Side-chain recognition between a minibinder and a DUF3889 protein

A tyrosine on a strand, offering both an aromatic ring and a hydroxyl group, marked the binding site on the DUF3889 domain-containing protein from Bacillaceae. Around it lay leucines and charged residues of the same strand, one face of a helix, and a loop. The binder was a three-helix protein of 76 residues. All structures and binding effects described here came from computation, and none from measurement.

Target sequence: MSCFLIAGILAGIAEPRLVYSAHQQEPAYAKWSRIAIQEVKRKYPDAKLLDYKHIGREKVDAELAAEKFKLWVRQGSREFGLFVTVEFNEKTQKVKSIHFKESES

Starting binder: QPPKDGFDSTKFVVALLQYLSVAKSRERRLKYMDVFREAIEEYNRNPEPDEEKIFEKFLRKMDKLYEEFLREDAAQ

Each mutant was compared with the parent sequence, meaning the best design up to that point. Edits always refer to binder residues.

1. Carrying D5→E + D8→L, the binder was predicted to bind far better than the parent sequence. In its opening loop, position 5 gave up a salt bridge to target R42, while position 8 went from grazing target R34 to forming a backbone hydrogen bond with it. The pose shifted, and binder F7 traded a backbone hydrogen bond to target Q38 for packing against target R34, I37 and Q38. Neither edit was tested alone, and both were carried forward.

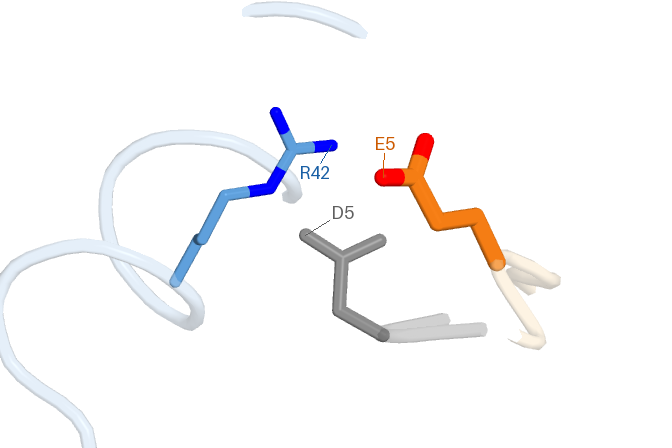
D5→E near target R42, with the old binder laid onto the new pose; the old side chain is gray, the new one orange and target residues blue. Dashes in these pictures mark polar contacts in a single prediction; only those that persist from model to model count as bonds in the text.

2. The edit Y66→Q made little difference to predicted binding. On binder helix 3, tyrosine had rested against target V19, and glutamine reached both target L18 and V19, suggesting that the ring was dispensable. The parent sequence stood.

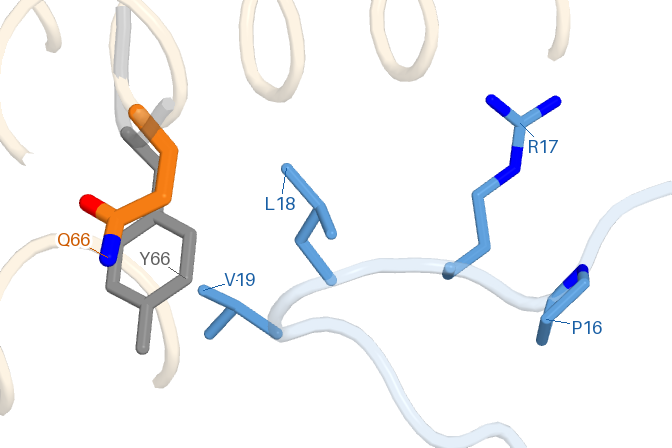
Y66→Q beside target L18 and V19.

3. For V13→M, computed binding was lower. Valine on helix 1 had leaned on target R34, whereas methionine extended to target A30, S33 and Y52. The longer chain may have crowded this space, and valine was retained.

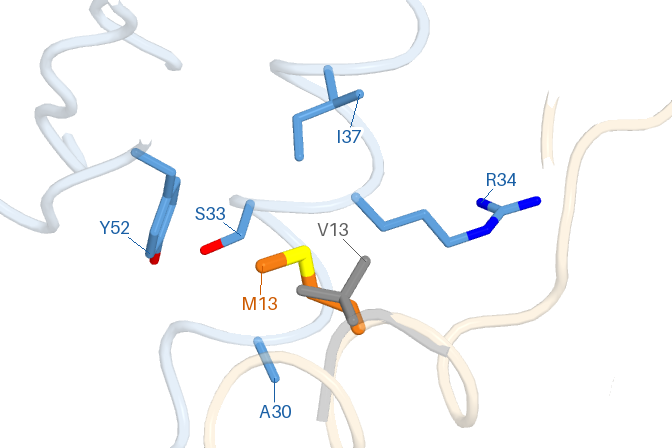
V13→M among target A30, S33, R34, I37 and Y52.

4. After L30→Y + L70→Y, the modelled binder held the target more loosely than the parent sequence did. Position 30 on helix 2 kept its contact with target L50 and added target D51, while position 70 on helix 3 made no lasting contact in either form. These contacts did not explain the loss, and the pair was dropped.

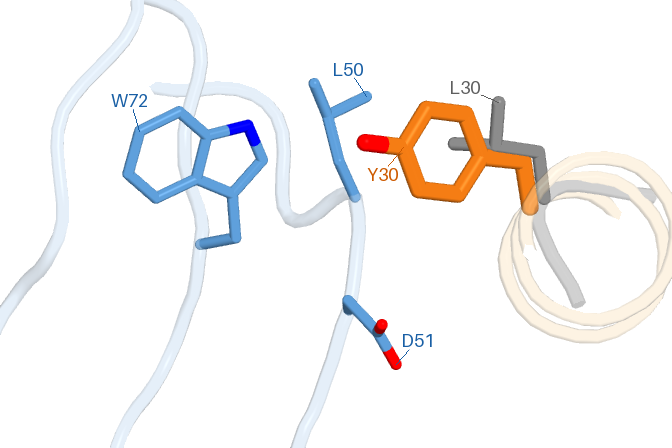
L30→Y beside target L50, D51 and W72.

5. When L17→E was introduced, predicted binding improved. Leucine on helix 1 had lain against target Y29 and Y52. Glutamate preserved that packing and hydrogen-bonded to both tyrosines, so the gain probably came from satisfying their hydroxyl groups while still covering the rings. The edit joined the parent sequence.

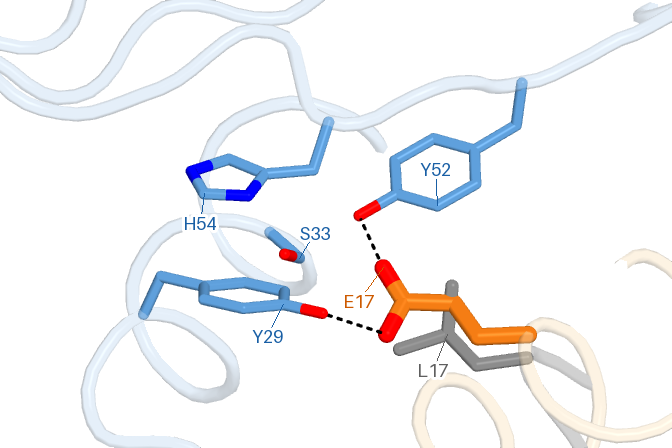
L17→E with target Y29, S33, Y52 and H54.

6. With R29→N + L30→I in place, the binder fell far below the parent sequence in predicted binding. Arginine on helix 2 had formed a salt bridge with target D51 and a hydrogen bond to the backbone of target Y52. The shorter, neutral asparagine lost both, though it hydrogen-bonded to D51. Isoleucine still met target L50, making loss of the arginine the likelier, though unproven, cause. Neither edit was kept.

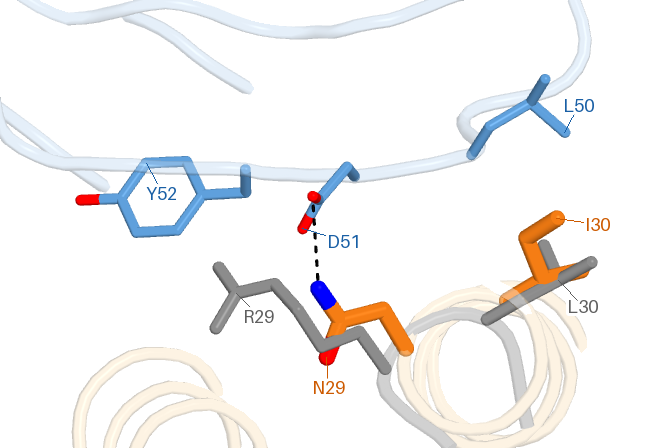
R29→N + L30→I opposite target L50, D51 and Y52.

7. Carrying M33→L, the binder was predicted to bind far worse. Methionine on helix 2 had spanned the target strand from L49 to Y52, but leucine no longer reached Y52. The length and flexibility of methionine apparently mattered beyond its hydrophobicity, and it was retained.

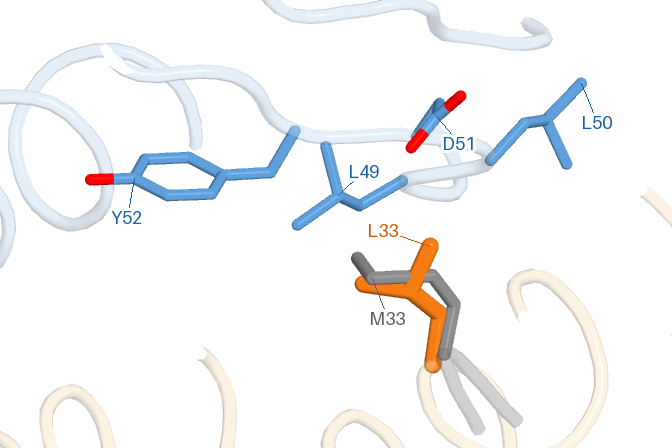
M33→L along target L49, L50, D51 and Y52.

8. The edit R37→N helped predicted binding. Arginine on helix 2 had hydrogen-bonded to the backbone of target L49, but placed its positive charge near target K48. Asparagine kept the bond, presumably without the repulsion, and binder I40 settled against target K41. This edit was carried forward.

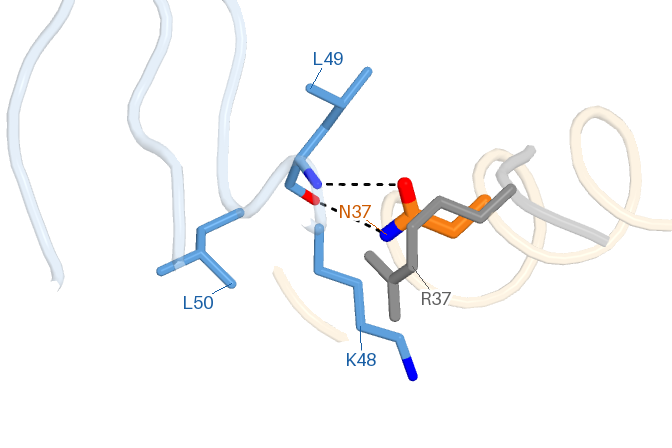
R37→N beside target K48, L49 and L50.

9. For Y19→F, computed binding was steady. Without its hydroxyl, this helix 1 ring stayed against target V19 but left target Y20, at no evident cost. The parent sequence kept tyrosine.

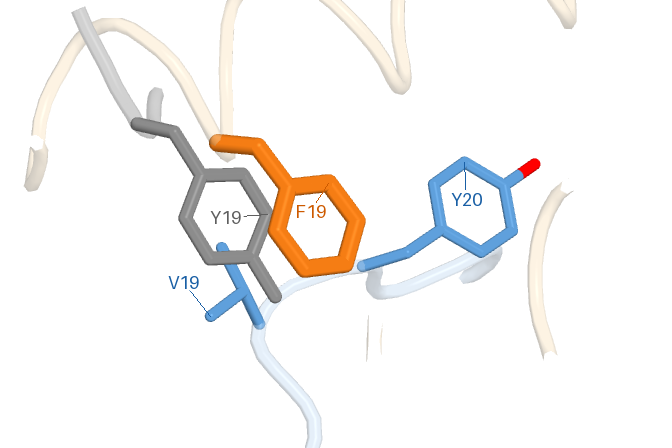
Y19→F beside target V19 and Y20.

10. After L20→S + F55→Y, the binder was expected to hold on more loosely. Leucine on helix 1 had touched target Y52, and phenylalanine on helix 3 had touched target Y20, but neither replacement maintained a target contact. Either loss of packing could have been responsible, and both edits were discarded.

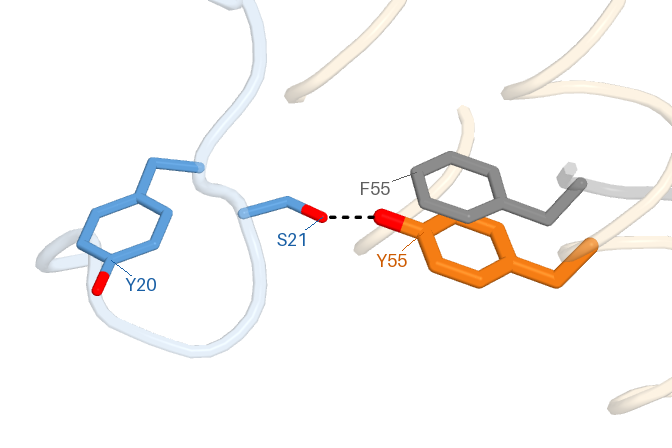
F55→Y near target Y20 and S21.

11. When D63→Q was introduced, predicted binding was essentially unchanged. This helix 3 position exchanged a salt bridge with target R17 for hydrogen bonds to the backbone of target R17 and V19, while staying against target L18. The exchange may have been an even one, and aspartate remained.

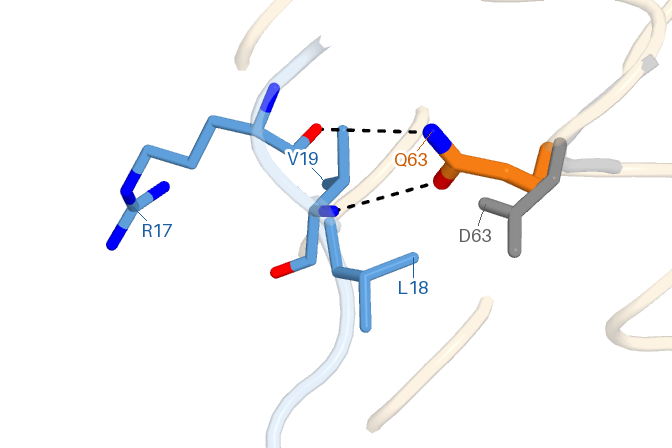
D63→Q with target R17, L18 and V19.

12. With D63→F in place, the binder roughly matched the parent sequence in computed binding. Phenylalanine lost the contacts with target R17 and L18 and found no stable substitute, suggesting that the salt bridge had contributed little. The edit was not adopted.

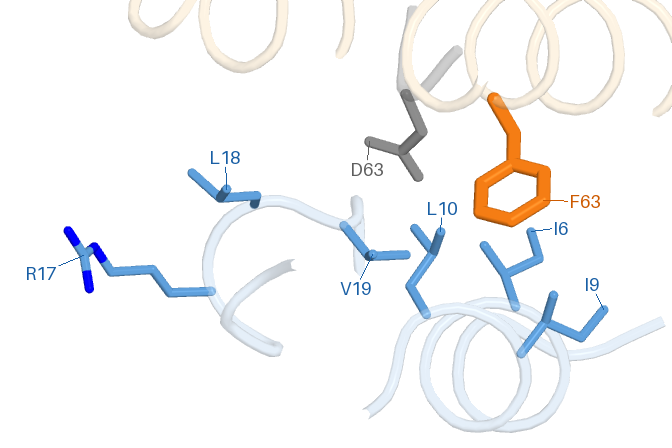
D63→F near target R17, L18 and V19.

13. Carrying L30→F, the binder was predicted to bind like the parent sequence. The ring rested on target L50 as leucine had, so extra hydrophobic bulk seemed tolerated but unrewarded. Leucine stayed.

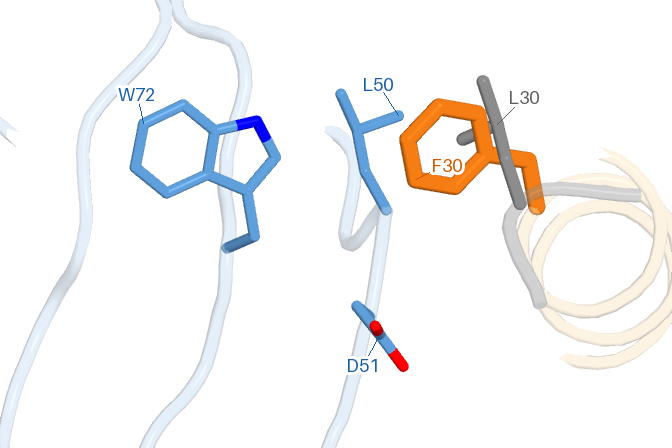
L30→F beside target L50, D51 and W72.

14. The edit M33→R severely hurt predicted binding. The mutant could not be placed reliably on the target, leaving its contacts uncertain. A bulky charged group plausibly could not reproduce the fit of methionine along target L49 to Y52, and the edit was rejected.

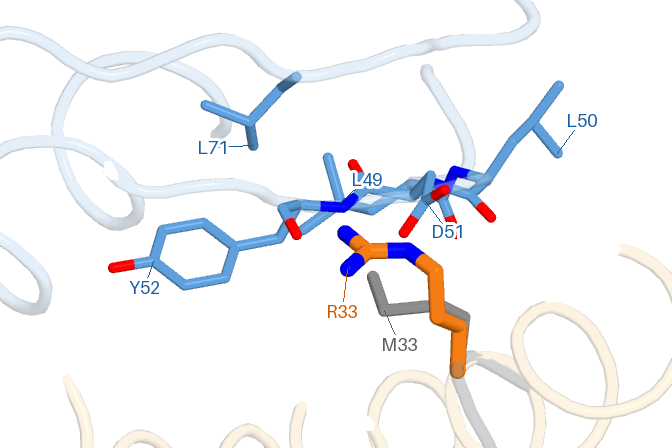
M33→R near target L49 to Y52, with the mutant laid onto the pose of the parent sequence.

15. For F36→L + Y66→M, computed binding held level. Position 36 on helix 2 lost target I37 and only brushed target L49, while position 66 kept target V19 but lost target L18. The thinner contacts did not explain the even result, and the parent sequence was unchanged.

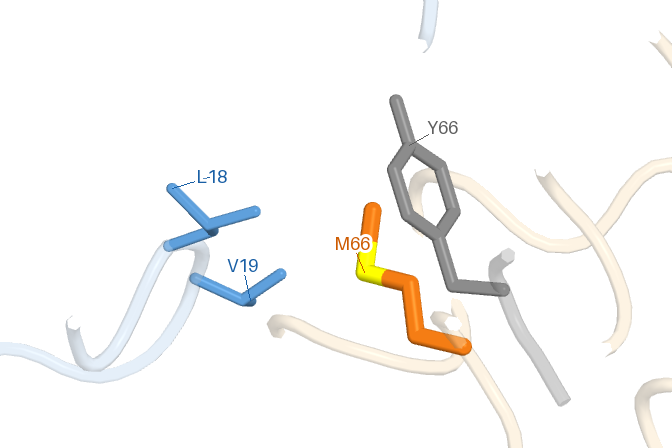
Y66→M beside target L18 and V19.

16. After D63→E, the modelled binder held on about as tightly as the parent sequence. Glutamate kept the charge, yet lost the salt bridge to target R17 and only skimmed target L18. This again implied a permissive position, and aspartate was kept.

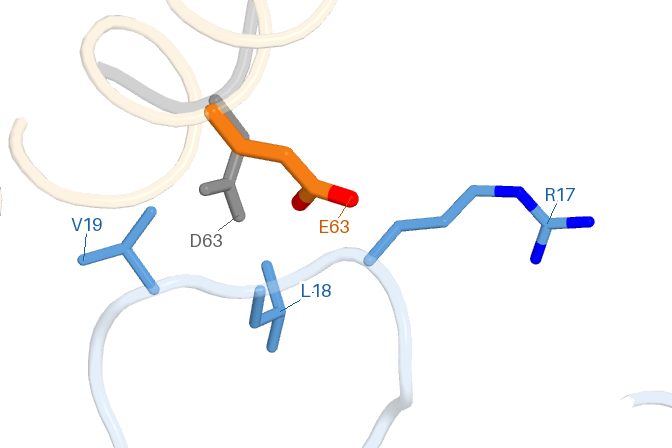
D63→E near target R17, L18 and V19.

17. When N37→V was introduced, predicted binding weakened. Valine lacked the amide that had bonded to the backbone of target L49, and scarcely reached that residue. Binder F36 and I40 also lost contact with target L49 and K41, respectively. Avoiding positive charge was apparently insufficient without the hydrogen bond, and asparagine was retained.

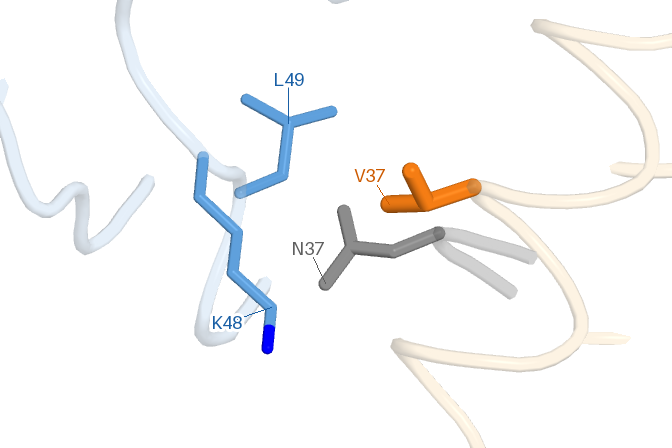
N37→V beside target K48 and L49.

The best design overall was mutant 8, carrying D5→E + D8→L + L17→E + R37→N. It was predicted to bind far better than the starting binder, and its interface was modelled with confidence.

Final binder: QPPKEGFLSTKFVVALEQYLSVAKSRERRLKYMDVFNEAIEEYNRNPEPDEEKIFEKFLRKMDKLYEEFLREDAAQ

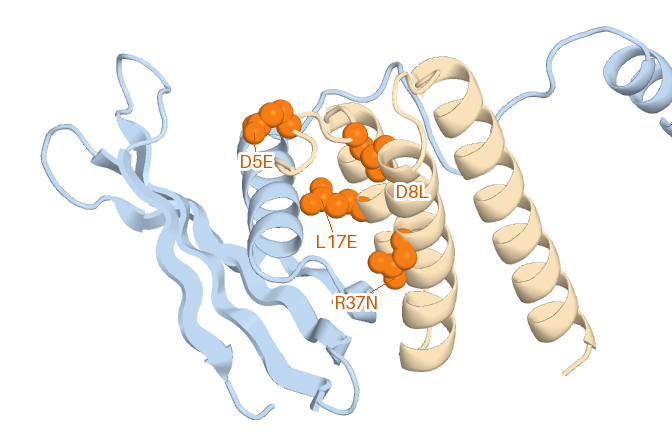
The final complex, with the target pale blue, the binder pale orange and side chains that differ from the start as orange spheres.

The predictions favored a binder built around target Y52 and its strand. On binder helix 1, this meant glutamate at 17 to bond with target Y29 and Y52, and compact valine rather than methionine at 13. On helix 2, it meant methionine at 33 to span the strand, and a neutral hydrogen-bonding residue, asparagine, at 37. Evidence from paired edits also supported arginine at 29 opposite target D51, leucine at 20 with phenylalanine at 55, and glutamate at 5 with leucine at 8, in a loop that laid binder F7 against the target helix.

Binder positions 19, 63 and 66, facing the target loop, accepted the replacements tried, and position 30 accepted phenylalanine. The predictions argued against leucine or arginine at 33, positive charge or a lost hydrogen bond at 37, tyrosines together at 30 and 70, and asparagine at 29 paired with isoleucine at 30.